Designing a minibinder against Cas2

The starting design is a 92-residue minibinder with three helices and a C-terminal strand. The strand pairs with an exposed strand of its target, the bacterial CRISPR-associated endoribonuclease Cas2, while the third helix lies across a largely hydrophobic surface alongside. All structures and outcomes here are computational predictions, and none has been measured experimentally.

Target sequence: MWMLVMFDLPVDTDENRKAANDFRHDLLDFGFERCQYSVYLRFCEGREQADTWTRRVQAVLPPGGKVYCLYFTDKQYEGIVRFERRQRRKKVKNPDQYQLF

Starting binder sequence: DEDDEEIFEDLQEALEEISEIMKETQKTNKSIEKMIEAAQEMLEDYEERKDRKPSPSIITKLKILLAILIQVLVNPDDAEDLELIILENEES

Backbone model:
Amino acid sequence: MWMLVMFDLPVDTDENRKAANDFRHDLLDFGFERCQYSVYLRFCEGREQADTWTRRVQAVLPPGGKVYCLYFTDKQYEGIVRFERRQRRKKVKNPDQYQLF
Amino acid sequence: DEDDEEIFEDLQEALEEISEIMKETQKTNKSIEKMIEAAQEMLEDYEERKDRKPSPSIITKLKILLAILIQVLVNPDDAEDLELIILENEES
């Protein structure tokens, strides 16, 4: 299963920017990979491991802002990746698919 | 700037369509409702801060939430395995 962490943290002061950077480094230390700015992804072998990482992320939360933890299966992850690829390519490989309209 | 506003309007329209479809089909659960609410809050926060430039990361987060919601619409049986948890720092 996959665990995705995304967040919207205040960066309006030097102190808040440092706290946000520290949180990003903590996520990297936990084995998360940065997919996009403030969006991090980690593979978990199961729910027990996902719960463990959730507690660790909670323990290092910076002040202010919200952190969103999303959990999905490998099947759901593959569907999301396919959806993104189709939006970027905008190619129709098989014209028969338009017959459904 | 103006391109970001056009993108946000497109994302807002897509979210409204998806939310309406999910309510009509009654294929929602707590996690789906939380994701719709989170996306709505992100849109509202953007509108309230119009005197500041929108962050590109908000657009990315909205696109991710919409991709997940669309995936659920296509495969409603997978909806029960989806989970969202919101973590907030409590000063203590």

The binder's Ile85 and Leu87 make backbone hydrogen bonds with target Cys69 and Val67, and its Glu83 does so with target Tyr71. On the third helix, Ile64, Leu65 and Ile68 touch target Val39, Met6 and Ile80, respectively. Each variant is built on the current lead, initially this design, and mutations always refer to the binder.

What does Gln71Met do on the third helix? The modelled interface is essentially unchanged. Methionine keeps glutamine's contact with target Gly79 and adds target Gln76, which suggests the amide is dispensable. The starting design remains the lead.

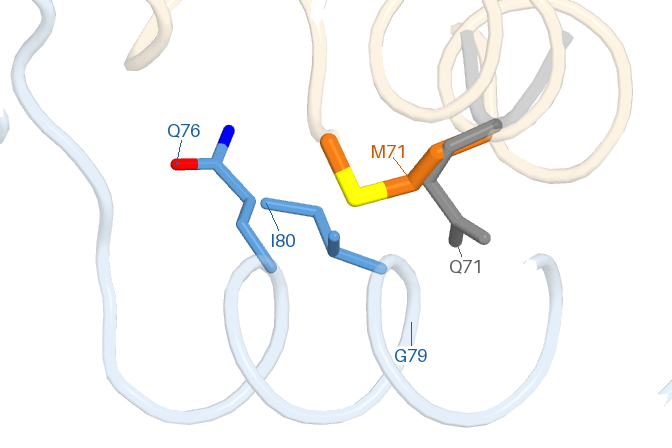
Gln71Met near target Gln76, Gly79 and Ile80, with the old side chain in gray, the new one in orange and target residues in blue. Each close-up shows one of several predicted models, with close polar atoms joined by dashes; the discussion ignores those that don't recur across predictions.

How does the strand respond to Ile85Phe? The modelled interface deteriorates sharply, and the binder has no reliable placement. Isoleucine rested on target Tyr71, and its beta-branched shape may suit the paired strand better than an aromatic ring does.

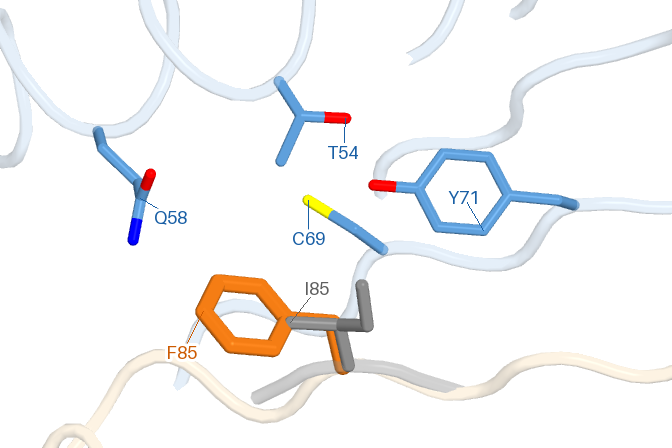
Ile85Phe beside target Cys69 and Tyr71.

What follows from Ala38Leu/Ile70Glu/Leu84Arg? A large deterioration leaves the model unsure where the binder sits. The original residues touched target Tyr68, Phe83 and Leu70. Bringing charges to this hydrophobic surface is a plausible cause, though the mutations cannot be separated.

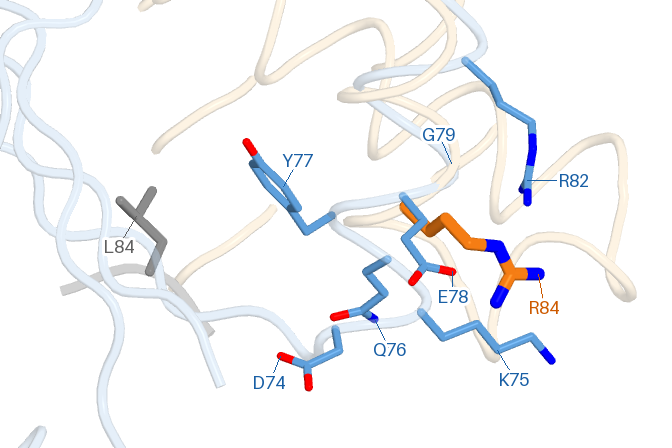
Leu84Arg, with the variant overlaid on the earlier design's pose, shown with target Asp74 through Gly79 and Arg82.

How does Leu65Ala/Glu88Gln fare? The modelled interface deteriorates. Gln88 still touches target Lys66, as glutamate did, but Ala65 no longer reaches target Met6. The lost hydrophobic packing is the likelier explanation.

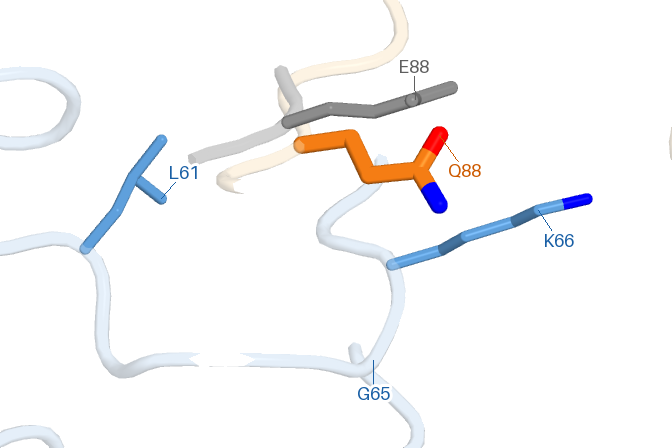
Glu88Gln near target Gly65 and Lys66.

What happens with Ile64Thr? The modelled interface holds about level. Threonine trades target Val39 for target Leu4 and Met6, while the binder's Lys61 gains a salt bridge to target Asp8 and loses its hydrogen bond to target Ser38. These exchanges may cancel, and the lead stays.

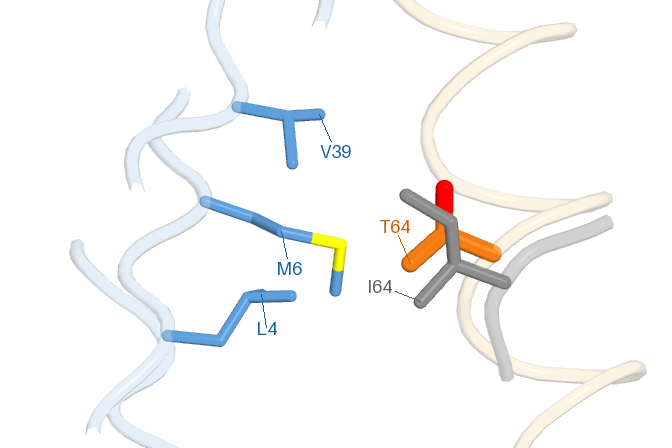
Ile64Thr among target Leu4, Met6 and Val39.

And Ala67Lys/Leu82Gln/Ile85Trp? The modelled interface deteriorates severely, with no dependable pose. Lysine replaces an alanine lying against target Phe83, and tryptophan puts another ring on the strand. Either could be responsible; the binder's Leu82 only grazed the target.

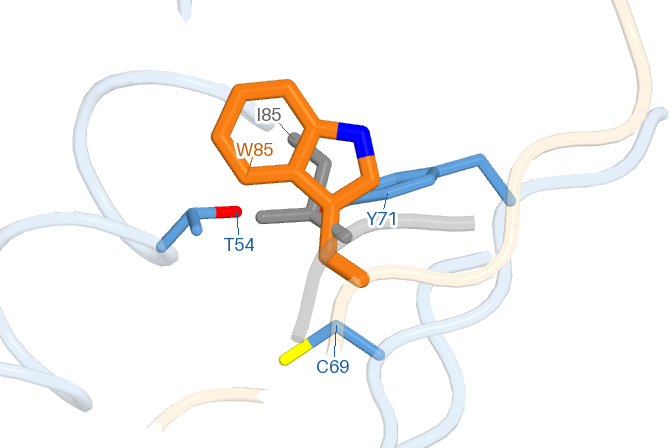
Ile85Trp near target Thr54, Cys69 and Tyr71.

What comes of Ala67Val/Asp78Asn/Leu87Ile? There is little net change in the modelled interface, so the lead stands. Val67 adds contact with target Ile80, but Asn78 gives up the salt bridge to target Lys75, and Ile87 loses target Leu61 and Cys69. New backbone bonds at the strand's end may offset the losses.

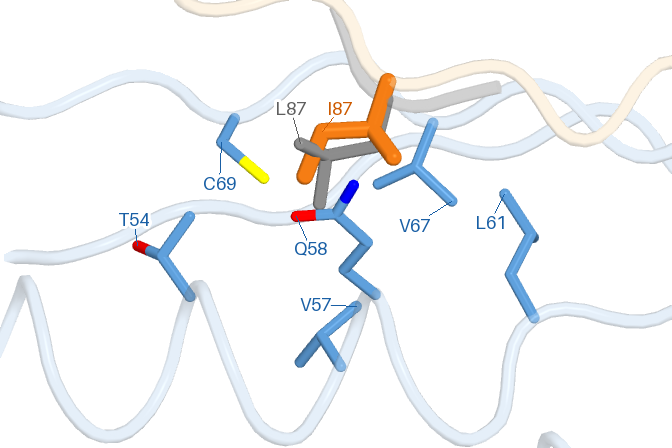
Leu87Ile near target Gln58, Leu61, Val67 and Cys69.

What is the effect of Lys61His? The modelled interface improves, and this variant becomes the current lead. Histidine keeps the packing against target Met6 and Phe7 but loses lysine's hydrogen bonds to target Ser38 and the Phe7 backbone. The contacts do not explain the gain, though a compact, mostly neutral ring may be easier to bury.

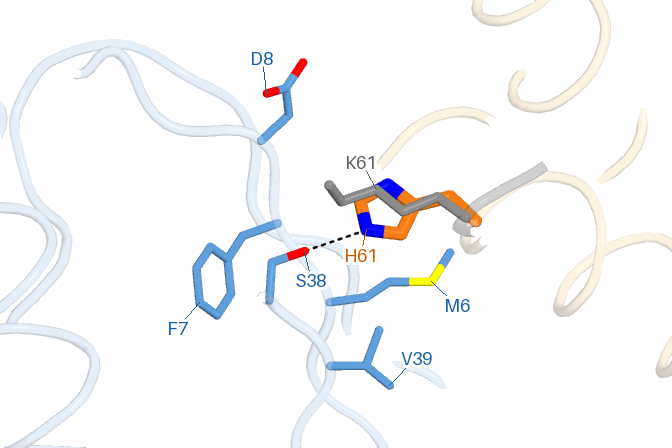
Lys61His beside target Met6, Phe7 and Ser38.

Where does His61Arg/Ile86Phe take this lead? Its modelled interface deteriorates drastically, and the docking becomes uncertain. Arginine returns a long, charged chain to the site by target Met6, while phenylalanine enlarges a strand residue that touched target Tyr68. Neither can be blamed alone.

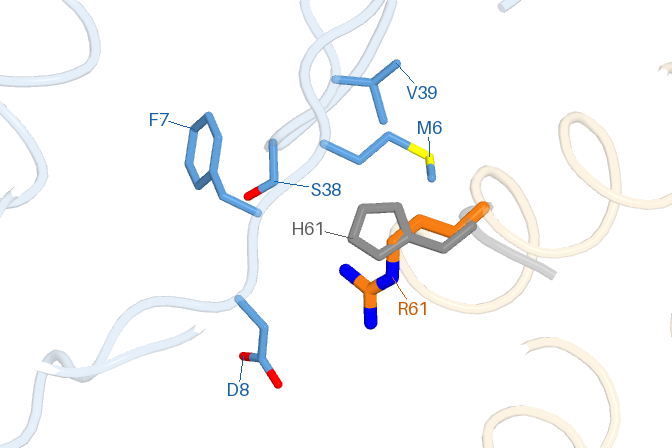
His61Arg near target Met6, Phe7 and Asp8.

What about Ile7Tyr/Ile85Phe? The modelled interface deteriorates. Binder position 7 makes no consistent contact before or after. Phe85 this time keeps the backbone pairing and the contact with target Tyr71, but the binder's Leu87 loses target Gln58, so the ring may disturb neighbouring packing.

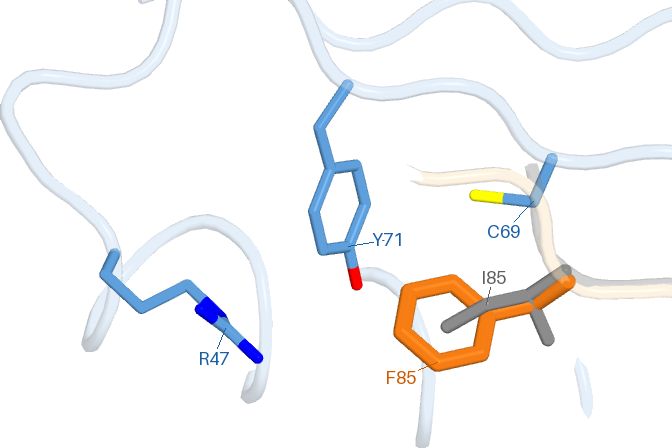
Ile85Phe near target Arg47, Cys69 and Tyr71.

How does Ser57Glu/Leu65Ala compare? Here the modelled interface deteriorates. Serine only brushed the target, whereas Glu57 touches target Tyr37 and brings its negative charge close to target Asp8. Ala65 also gives up target Met6 and Leu70. Repulsion and lost packing could both contribute.

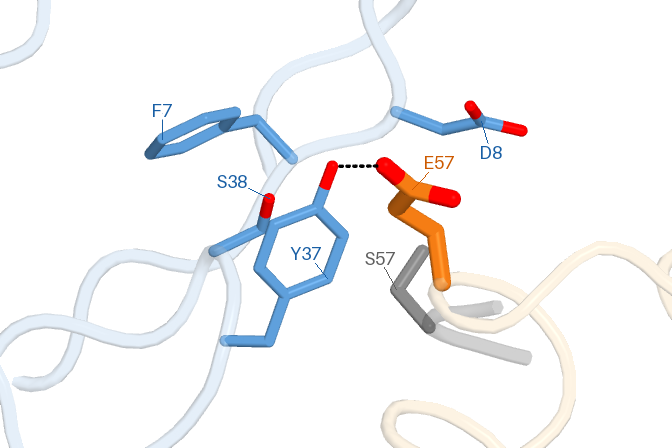
Ser57Glu near target Asp8 and Tyr37.

What changes with Ile64Trp/Asn89Val? The modelled interface stays much as it was, and the lead is kept. Trp64 adds target Leu4 and Ile80 and a hydrogen bond to target Gln36, while Val89 loses asparagine's hydrogen bond to the backbone of target Leu61. There seems to be room at binder position 64, although any benefit may be masked.

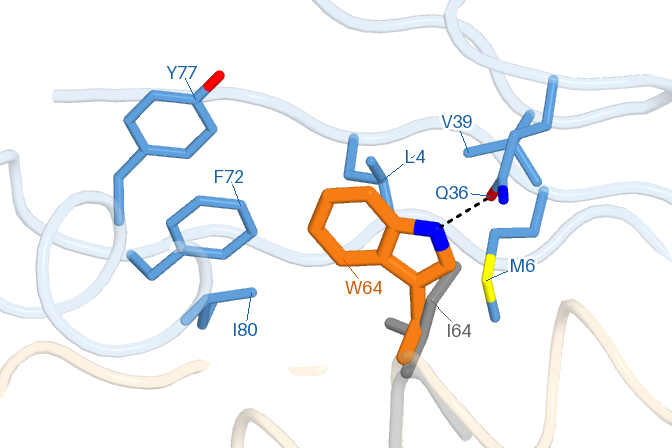
Ile64Trp among target Leu4, Met6, Gln36, Val39 and Ile80.

What does Gln71Arg bring? It makes the modelled interface deteriorate. Arginine keeps target Gly79 but loses target Gln76. Since neutral methionine was tolerated, a positive charge near target Lys75 may be the difficulty.

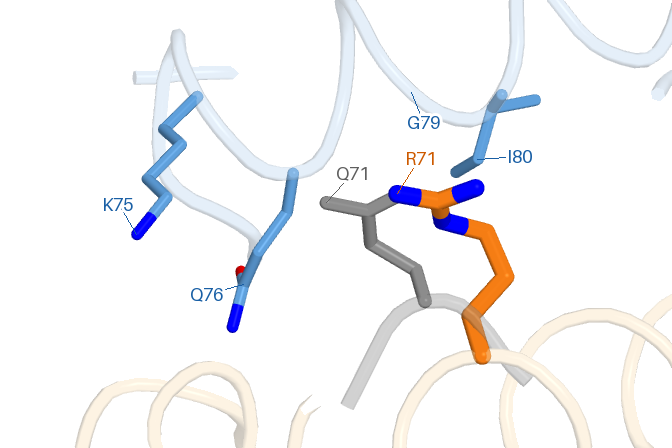
Gln71Arg near target Lys75, Gln76 and Gly79.

What results from Ile68Leu/Leu84Ile? The modelled interface improves, and both mutations pass into the current lead. Leu68 keeps target Ile80 and exchanges target Leu70 for Phe72. Ile84 holds target Leu70 but lets go of target Tyr68. Leucine generally suits helices and isoleucine strands, so either or both may help.

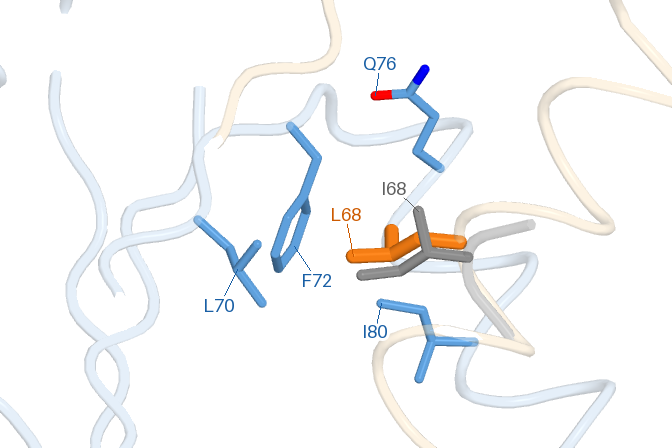
Ile68Leu among target Leu70, Phe72 and Ile80.

How does Asp78Glu/Glu83Arg/Leu87Trp perform? The modelled interface improves, making this the current lead. Trp87 keeps leucine's contacts and extends them to target Thr54, Val57 and Val67. Glu78 trades the salt bridge with target Lys75 for a hydrogen bond to target Thr73, while Arg83 replaces a salt bridge to target Arg47 with a like-charge approach. Tryptophan's broader packing plausibly outweighs that cost, but no variant tests it alone.

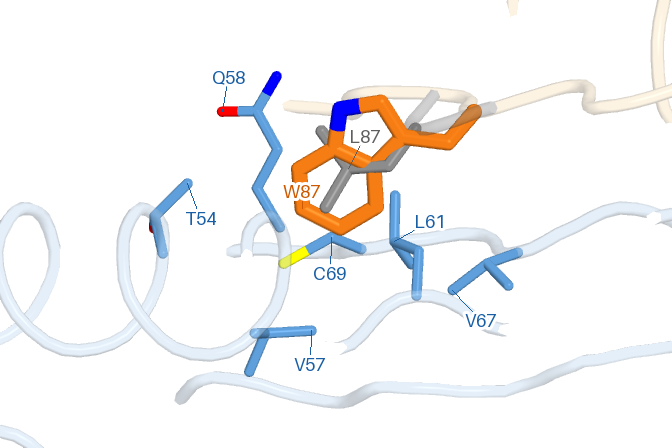
Leu87Trp among target Thr54, Val57, Gln58, Leu61, Val67 and Cys69.

What happens under Leu11Arg/Leu68Ser/Ile70Val? The modelled interface deteriorates steeply, and no trustworthy pose emerges. Serine is probably too small and polar to replace leucine against target Leu70, Phe72 and Ile80. The other mutations both alter residues near target Phe83 and may add to the damage.

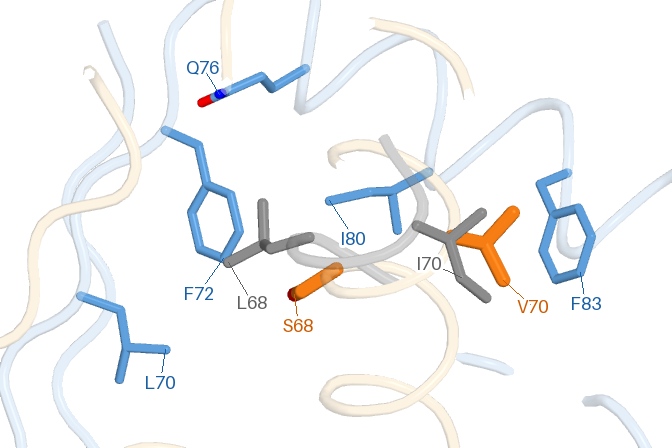
Leu68Ser and Ile70Val near target Leu70, Phe72, Ile80 and Phe83.

What does Ala38Trp do on the second helix? The modelled interface deteriorates greatly. Alanine hardly reached target Tyr68, whereas tryptophan hydrogen-bonds to it and touches target Met6. Yet the binder's Met35 and Met42 lose target Leu70 and Tyr68, suggesting that the ring wedges this helix away.

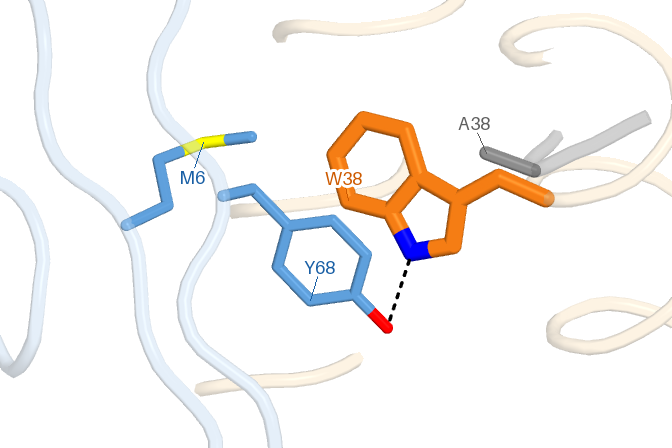
Ala38Trp beside target Met6 and Tyr68.

How does Asp1Glu/Leu68Tyr/Asp78's replacement turn out when the full change is Asp1Glu/Leu68Tyr/Glu78Arg? The modelled interface deteriorates heavily. Binder position 1 stays out of contact. Tyr68 gains a hydrogen bond to the backbone of target Tyr71 but loses target Gln76, and Arg78 abandons glutamate's contacts with target Thr73, Lys75 and Gln76. Repulsion from that lysine and crowding by the tyrosine are both possible.

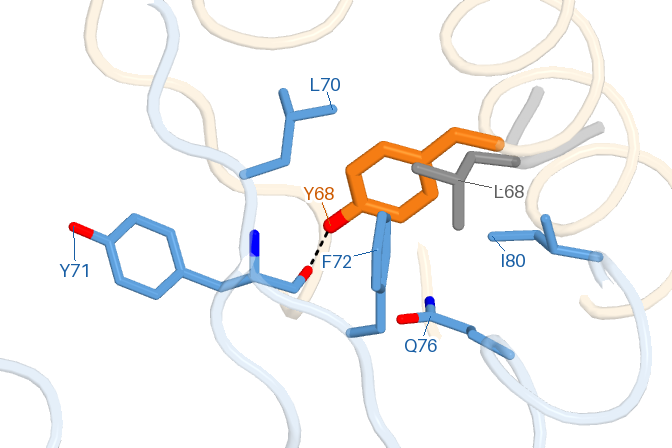
Leu68Tyr among target Leu70, Tyr71, Phe72 and Ile80.

What becomes of Glu41Asp/Ile64Glu/Leu82Arg? Its modelled interface deteriorates profoundly, leaving the binder's position unresolved. Glu64 puts a charge where isoleucine met target Leu4, Met6, Val39 and Leu100, a likely penalty. The shorter Asp41 may also weaken the salt bridge to target Lys66, and the part played by Arg82 is unclear.

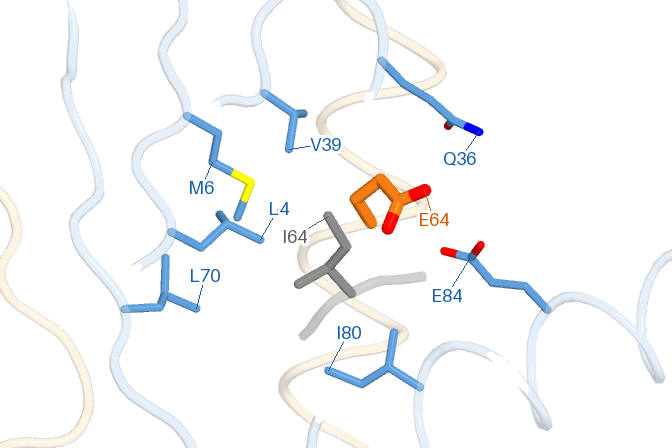
Ile64Glu near target Leu4, Met6 and Val39.

The best design therefore carries Lys61His/Ile68Leu/Asp78Glu/Glu83Arg/Leu84Ile/Leu87Trp. Its modelled interface is confidently placed and greatly improved over the start.

Final binder sequence: DEDDEEIFEDLQEALEEISEIMKETQKTNKSIEKMIEAAQEMLEDYEERKDRKPSPSIITHLKILLALLIQVLVNPDEAEDLRIIIWENEES

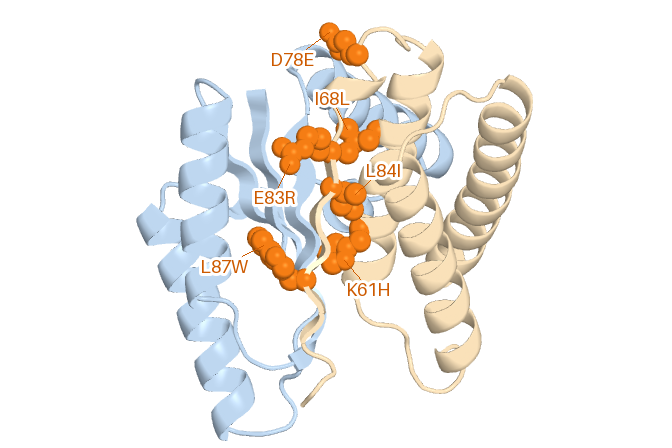
The final complex, with the target in pale blue, the binder in pale orange and side chains that differ from the start as orange spheres.

The predictions favor a binder whose strand pairs with target Val67, Cys69 and Tyr71 through binder positions 87, 85 and 83. The best design has isoleucine at 84 and 85 and tryptophan at 87, the latter spread against target Thr54, Val57, Gln58 and Leu61. On the third helix, they favor histidine over lysine at 61 and leucine at 65 and 68, covering target Met6, Leu70, Phe72 and Ile80. Binder position 64 accepts uncharged side chains of varied size, and 71 accepts glutamine or methionine. At the edges, the best design has Glu41 by target Lys66 and Glu78 by target Thr73 and Lys75.

The clearest things to avoid, by these predictions, are tryptophan at binder position 38, aromatic rings at 85 and arginine at 71. Combined mutations also argue, less directly, against shrinking the binder's Leu65 or Leu68, placing charges on the hydrophobic face, and putting arginine at 78. Extra contacts are no guarantee of a better modelled interface, since a bulky side chain can cost its neighbours theirs.